A site that mixes exposed hydrocarbon with charged side chains and bare backbone poses a chemical problem: a binder must cover the greasy parts while compensating any polar groups it strips of water. The site studied here, formed largely by loops of a thioredoxin domain-containing protein from Enterococcaceae, was of this kind.

Target sequence: MKVTLGGEAVTLVGNDLKVGDKAPDFSLNNLNNEPVQLANLLTQPVLLNVVPDIETGVCQLQTKRFNQEANKITEAKLVTISKNSREEQQNWCAGEGIDMEMLHDPELFFGREYGILIEELGIFARSIFIIDTDGKIAYVQIVPEIKQEPDYDEALTALKELINS

Starting minibinder: QRRRDDENLRPRFRLAARLIQRIRPRDPELAAEFQRLYQQARRSNDEDAIRRLLRMIYYYFEDNDDDDDRRRRRRRRR

This is the structural model for those sequences.
Amino acid sequence: MKVTLGGEAVTLVGNDLKVGDKAPDFSLNNLNNEPVQLANLLTQPVLLNVVPDIETGVCQLQTKRFNQEANKITEAKLVTISKNSREEQQNWCAGEGIDMEMLHDPELFFGREYGILIEELGIFARSIFIIDTDGKIAYVQIVPEIKQEPDYDEALTALKELINS
Amino acid sequence: QRRRDDENLRPRFRLAARLIQRIRPRDPELAAEFQRLYQQARRSNDEDAIRRLLRMIYYYFEDNDDDDDRRRRRRRRR
Repeated sequence: MKVTLGGEAVTLVGNDLKVGDKAPDFSLNNLNNEPVQLANLLTQPVLLNVVPDIETGVCQLQTKRFNQEANKITEAKLVTISKNSREEQQNWCAGEGIDMEMLHDPELFFGREYGILIEELGIFARSIFIIDTDGKIAYVQIVPEIKQEPDYDEALTALKELINS
Repeated sequence: QRRRDDENLRPRFRLAARLIQRIRPRDPELAAEFQRLYQQARRSNDEDAIRRLLRMIYYYFEDNDDDDDRRRRRRRRR
């Protein structure tokens, strides 16, 4: 998988996950310092909204879009993950009216396990993962140029198809 | 310690150098400032300095209204 920043190639580290693979487990703390485990979310399909740095404009647009969808979709769990500290996420959420689940990965474990850690920058590639209730990857989008927004319609279509299947 | 970290820093310096060259046609003053920071970090082989430089470069591209560059953006808006 080739990912660029401003057209220059960067290095992804970790597993190369494909549709049908078992989603790697994680346990990541939310804004209330409560651990959230993937296995406990899988009573419904799960969409992982992965952003490189919540403090940048494109990450904020991405997260606002999925927060709006999370308020409409009750048959799935939508979750944002970034490397940012709890405090950085909290500061942004407080100003923006975000009520979506926010998980932080300061140790970069999730980023390595999902194969989206950018070695040179210590941030995550912009991505969306959808995981079915059997714990298998149902959808993957890794955005090839970090500064571009993801294809939201493609991801949400995939989620809705999974919900209706 | 620092010698082991020095070997891990080469990809970061390579990326920064290439990105600075991409910035130069669009904002030569900013590219010159990044080049000074690059040389300072490289001379001392300073991991924190190159990491900070790369973060500043990343923010430039994330917040970059230069995506309106006529050479690339006009052809890609479809």

All structures and outcomes described here were predicted by computation, and none was measured in an experiment.

At the start, binder helix 1 lay across target L5, E8, V10 and E120, while helix 3 reached target D53, T56, L121, I123 and R126. Each mutant was made from, and compared with, the best design so far, called the baseline. Swaps always name binder residues.

## Mutant 1: positions 15 and 22

L15→R with R22→Y was predicted to destabilize the complex severely. Binder L15 had rested against target V10 and E120, while binder R22 had paired with target E8 and hydrogen-bonded to the G7 backbone. The mutant could not be placed reliably, leaving its new contacts unknown.

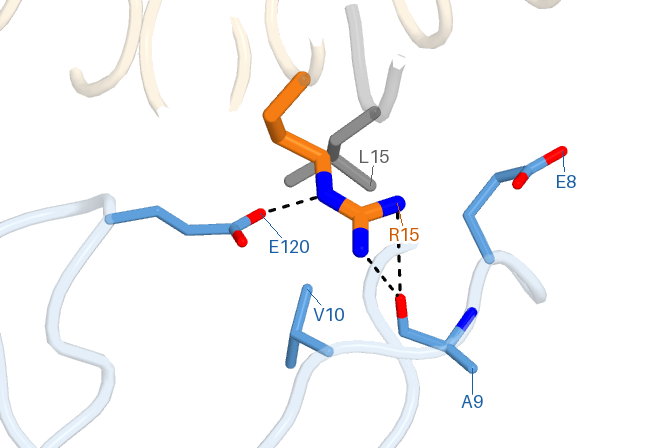
L15→R, with the old side chain gray, the new one orange, and target E8, A9, V10 and E120 blue. The close-ups each come from a single predicted structure, whose polar contacts are dashed; the text goes by what most predictions agree on, which may be fewer bonds.

## Mutant 2: positions 18, 19 and 59

Together, R18→A, L19→N and Y59→D underperformed badly in silico. Binder A18 still touched target E8, but N19 traded contact with target L5 and E8 for a hydrogen bond to the L5 backbone. Binder D59 put a negative charge beside target D53, the tyrosine's former hydrogen-bond partner. Both lost packing and repulsion may have contributed.

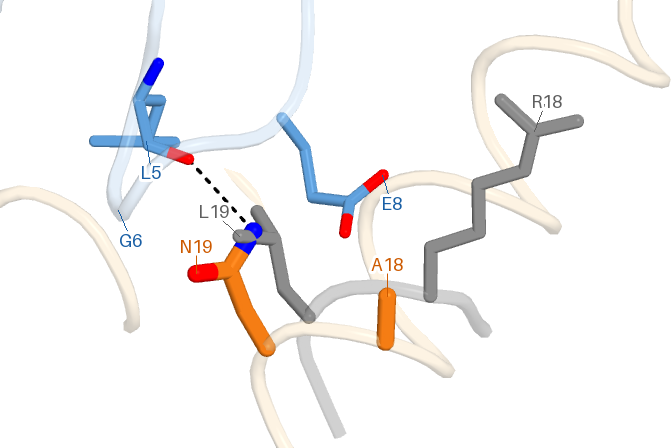
L19→N and R18→A beside target L5, G6 and E8.

## Mutant 3: position 61

F61→L was predicted to be neutral and was not kept. Leucine stayed against target L5 and exchanged G6 for K147, suggesting that this contact did not require an aromatic ring.

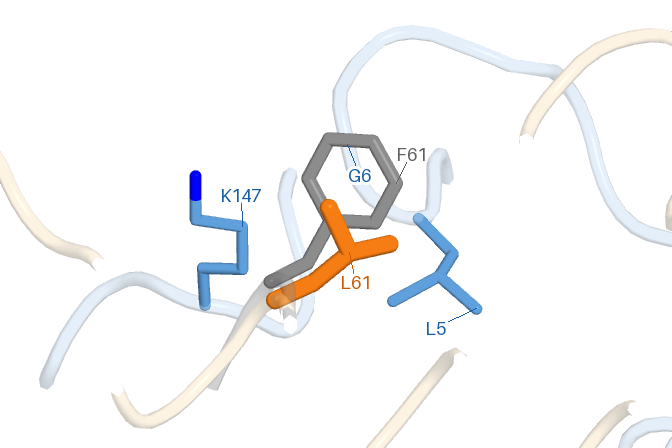
F61→L near target L5, G6 and K147.

## Mutant 4: positions 12 and 58

With R12→I and Y58→A, the modelled interaction became much weaker. Isoleucine lost arginine's hydrogen bond to the target E120 backbone. The tyrosine had nestled among target L5, P52, D53, T56, L121, I123 and I146, hydrogen-bonding to T56, whereas alanine reached only L5. Either loss could have mattered.

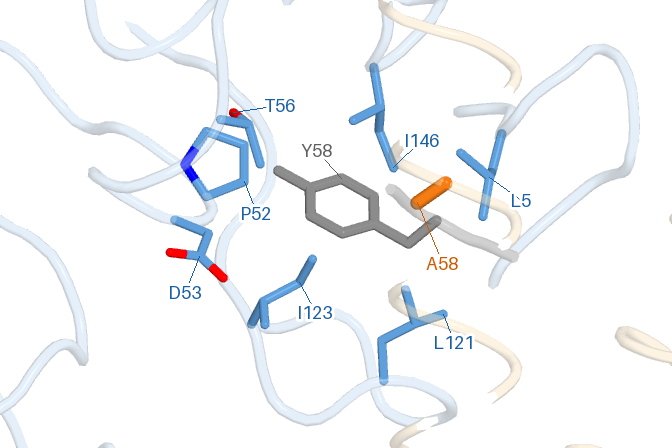
Y58→A among target L5, P52, D53, T56, L121, I123 and I146.

## Mutant 5: position 15

The L15→F mutant was predicted to bind worse. Phenylalanine retained target V10 and E120 and added L5, E8 and L121, while binder R55 gained a salt bridge to target E88. These gains did not explain the decline, although the rigid ring may have fitted awkwardly.

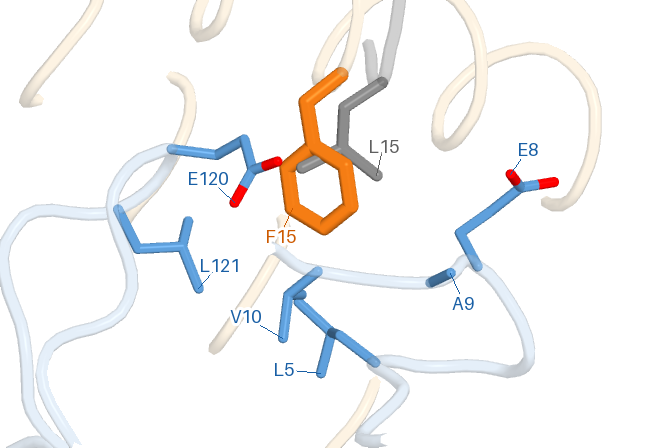
L15→F with target L5, E8, V10, E120 and L121.

## Mutant 6: positions 11, 18 and 54

Combining P11→F, R18→Q and L54→Q was predicted to be strongly deleterious. The proline had only grazed target E120, the arginine had lain against target E8, and the leucine had covered target E120 and L121. No dependable arrangement emerged for the mutant, so the cause remained unresolved.

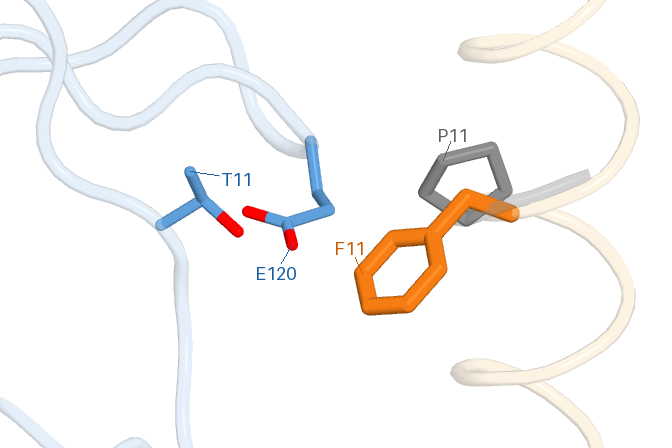
P11→F near target T11 and E120, with the mutant laid onto the earlier design's pose.

## Mutant 7: positions 11, 58 and 59

P11→R, Y58→V and Y59→E left the modelled interaction about unchanged, and the baseline stood. Valine retained only target L121 and I123, and glutamate sat near the like charges of target D53 and E55. New salt bridges, from binder R11 to target E119 and binder R55 to target E88, may have offset those apparent costs.

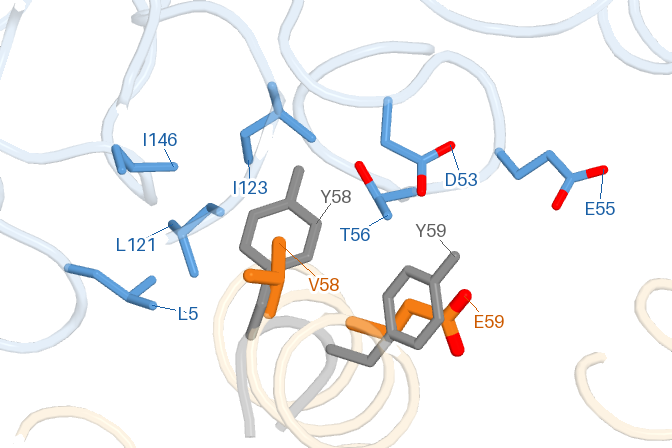
Y58→V and Y59→E near target D53, E55, T56, L121 and I123.

## Mutant 8: positions 22 and 62

A mutant carrying R22→Y and E62→H was predicted to bind far worse. It gave up the side chains that had formed salt bridges with target E8 and R126, respectively, and its placement was too uncertain to interpret. R22→Y had again appeared with another swap, so its own cost was unknown.

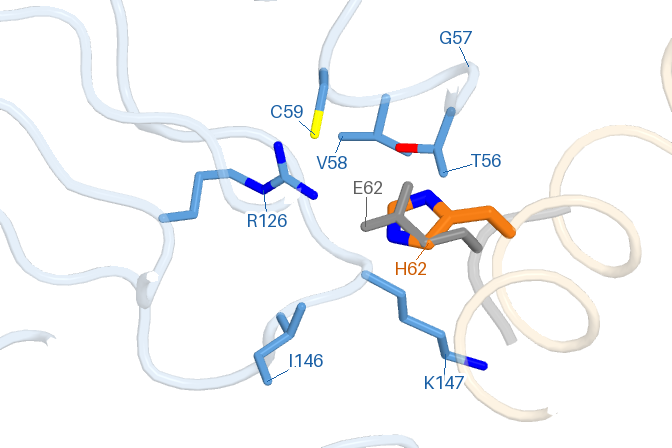
E62→H beside target T56, V58, R126 and K147.

## Mutant 9: position 62

On its own, E62→K was predicted to destabilize the complex greatly. Glutamate had hydrogen-bonded to target T56 and the V58 backbone and paired with R126. Lysine instead brought a positive charge close to that arginine, and binder Y58 lost its hold on target D53 and T56. Repulsion plausibly disturbed the neighbouring contacts too.

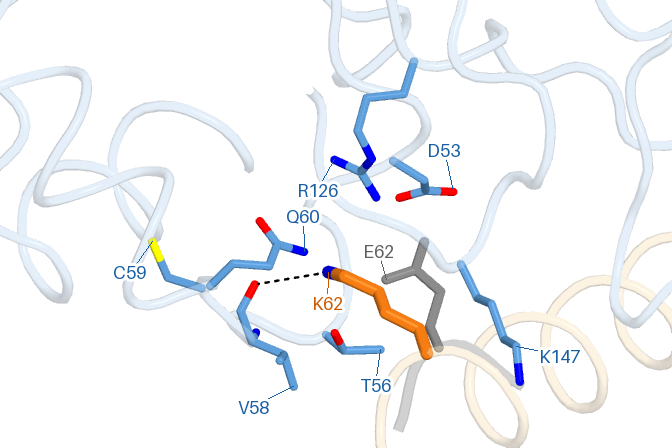
E62→K with target D53, T56, V58 and R126.

## Mutant 10: positions 15, 61 and 62

The modelled interaction weakened sharply with L15→K, F61→E and E62→K. Binder K15 formed a salt bridge to target E120, but the binder shifted, and its L19 left target L5 and E8. Binder K62 lay against target K147, which binder E61 only brushed. The new ion pair apparently could not repay the lost packing and hydrogen bonds.

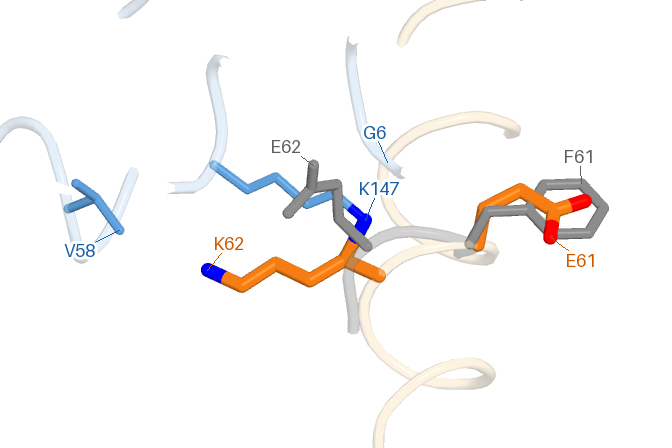
E62→K and F61→E near target G6, V58 and K147, with the old binder laid onto the new pose.

## Mutant 11: position 58

Y58→F performed on a par with the baseline in silico and was not retained. The ring kept the same neighbours but lost its hydrogen bond to target T56. Nearby, binder D63 gained a bond to the target G57 backbone as binder E62 lost its bond to target V58. The hydroxyl therefore seemed dispensable here.

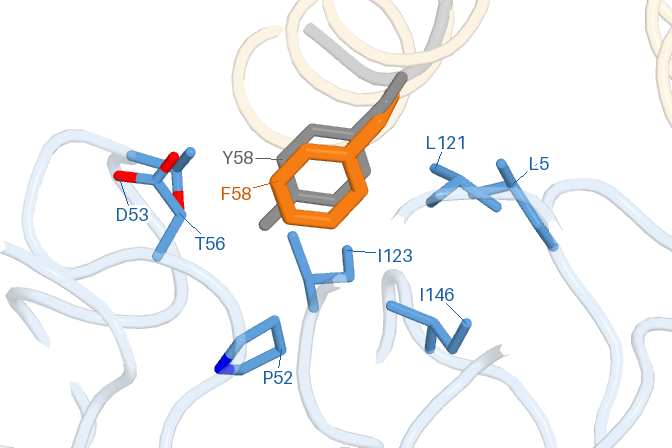
Y58→F among target L5, P52, D53, T56, L121, I123 and I146.

## Mutant 12: position 11

P11→R alone was predicted to be beneficial, and this mutant became the baseline. Where proline had skimmed target E120, arginine lightly touched T11, E119 and E120. Its neighbours changed more: binder N8 gained a hydrogen bond to target E119, and binder R12 a salt bridge. Added positive charge probably suited this acidic loop, and removing proline may also have regularized helix 1.

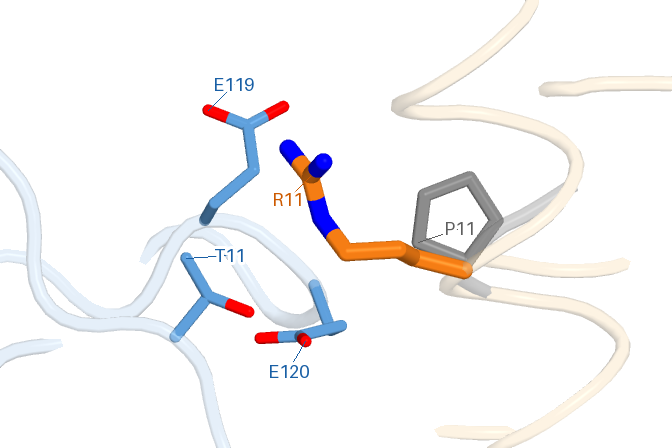
P11→R beside target T11, E119 and E120.

## Mutant 13: positions 8, 62 and 78

The combination of N8→L, E62→L and R78→Q outperformed the baseline in silico, and all three were carried forward. Binder L8 lay against target E119 and E120 in place of asparagine's hydrogen bond. Binder L62 exchanged glutamate's polar network for contact with target L5, T56, I146 and K147, while position 78 had no lasting contact before or after.

Elsewhere, binder R11 paired with target E120, and binder Y58 hydrogen-bonded to target D53. Nonpolar burial may have compensated for the lost salt bridge to target R126, but no swap was isolated.

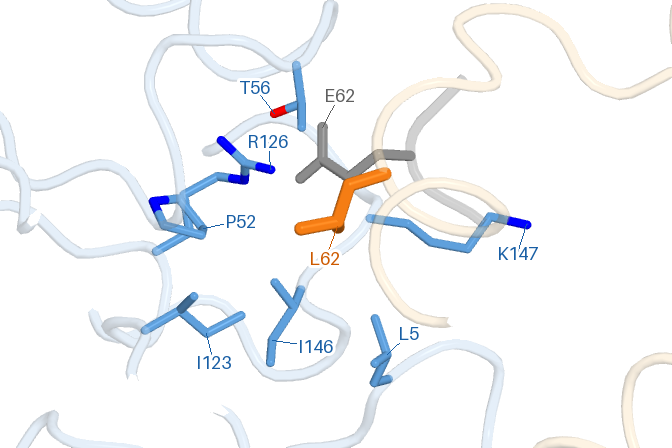
E62→L among target L5, T56, R126, I146 and K147.

## Mutant 14: positions 58, 61 and 62

With Y58→A, F61→I and L62→F, the design underperformed in silico. Binder F62 additionally reached target P52 and I123, and I61 kept target L5. Alanine, however, lost the tyrosine's contacts with target D53 and I123 and scarcely reached L121. The larger residue at 62 apparently did not make up for the smaller ones nearby.

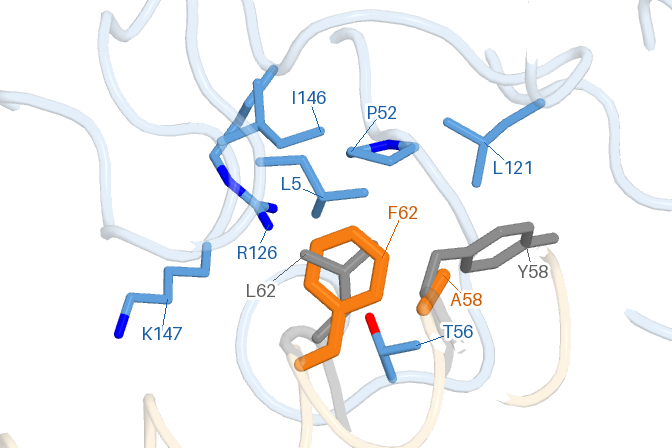
L62→F and Y58→A near target L5, P52, T56, L121 and I146.

## Mutant 15: positions 19 and 65

L19→F with D65→Y was predicted to stabilize the complex, and both entered the baseline. Phenylalanine met target L5 and E8 as leucine had, position 65 formed no persistent contact, and binder Y58 left target L121. These contacts did not explain the gain, though the ring may have covered the same patch more fully.

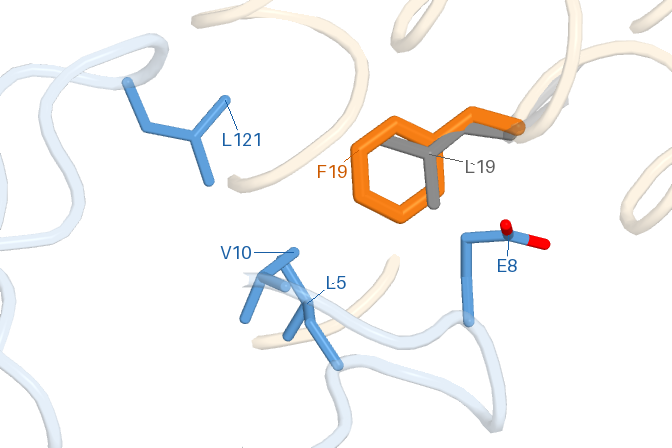
L19→F with target L5, E8, V10 and L121.

## Mutant 16: position 12

The single swap R12→I made the modelled interaction far weaker. Isoleucine still touched target E120 but could not hydrogen-bond to its backbone. The binder shifted, pulling its L15 away from target V10 and L121. Arginine thus appeared to hold helix 1 in register, a role that new backbone bonds elsewhere did not replace.

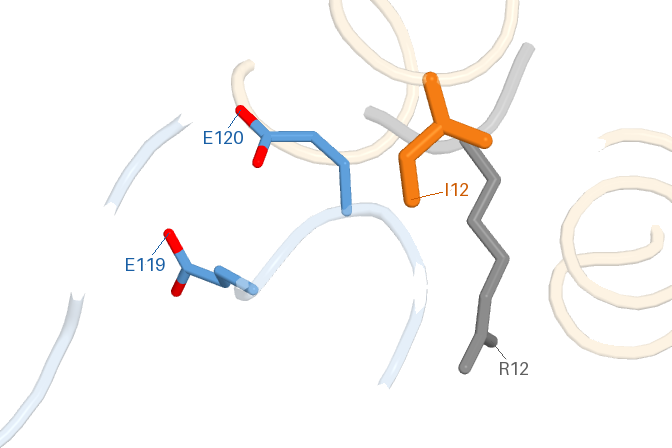
R12→I beside target E119 and E120.

## Mutant 17: positions 15, 19 and 58

L15→M, F19→D and Y58→R were jointly predicted to be highly deleterious. The old side chains had covered much of the site's hydrocarbon, including target L5, V10, L121 and I123. Charges may have been poorly suited to that surface, but no trustworthy geometry was available to support this inference.

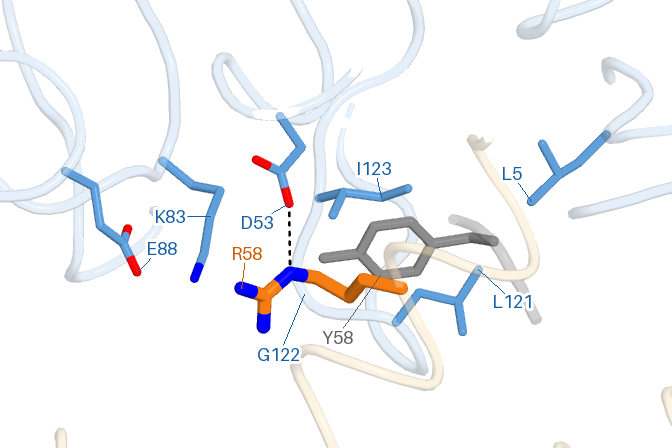
Y58→R near target D53, K83, E88, L121 and I123.

## The resulting design

Mutant 15 was the best overall and was predicted to bind far better than the start. It carried N8→L, P11→R, L19→F, E62→L, D65→Y and R78→Q.

Final sequence: QRRRDDELLRRRFRLAARFIQRIRPRDPELAAEFQRLYQQARRSNDEDAIRRLLRMIYYYFLDNYDDDDRRRRRRRRQ

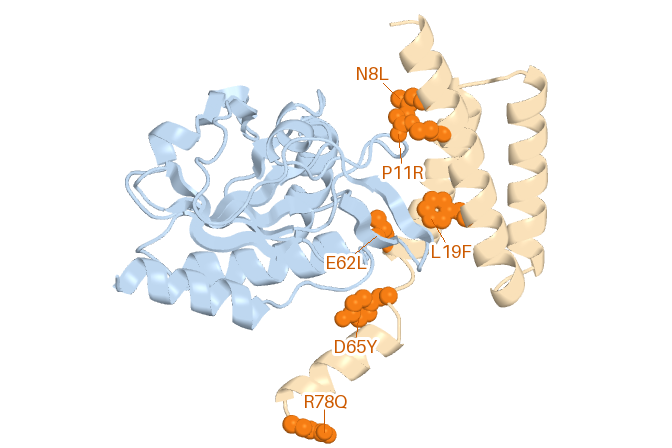
The final complex, with the target pale blue, the binder pale orange, and side chains that differ from the start as orange spheres.

On binder helix 1, the predictions favored arginines at 11 and 12 facing the target's acidic E119–E120 loop, each supported by a single swap. Leucine was preferred to phenylalanine at 15. Less direct evidence supported a large nonpolar residue at 19 over target L5, with arginines at 18 and 22 beside target E8.

On helix 3, they favored nonpolar cover for target L5, L121, I123 and I146. Tyrosine or phenylalanine served at 58, where valine was tolerated in one combination, and phenylalanine or leucine served at 61. The best design also had leucines at 54 and 62 and tyrosine at 59, none of them isolated by a single swap.

The clearest things to avoid were losing the arginine at 12 and placing lysine at 62, near target R126. Alanine at 58 and charged or polar residues at 15 and 19 also accompanied weaker predicted binding, although only in combined swaps.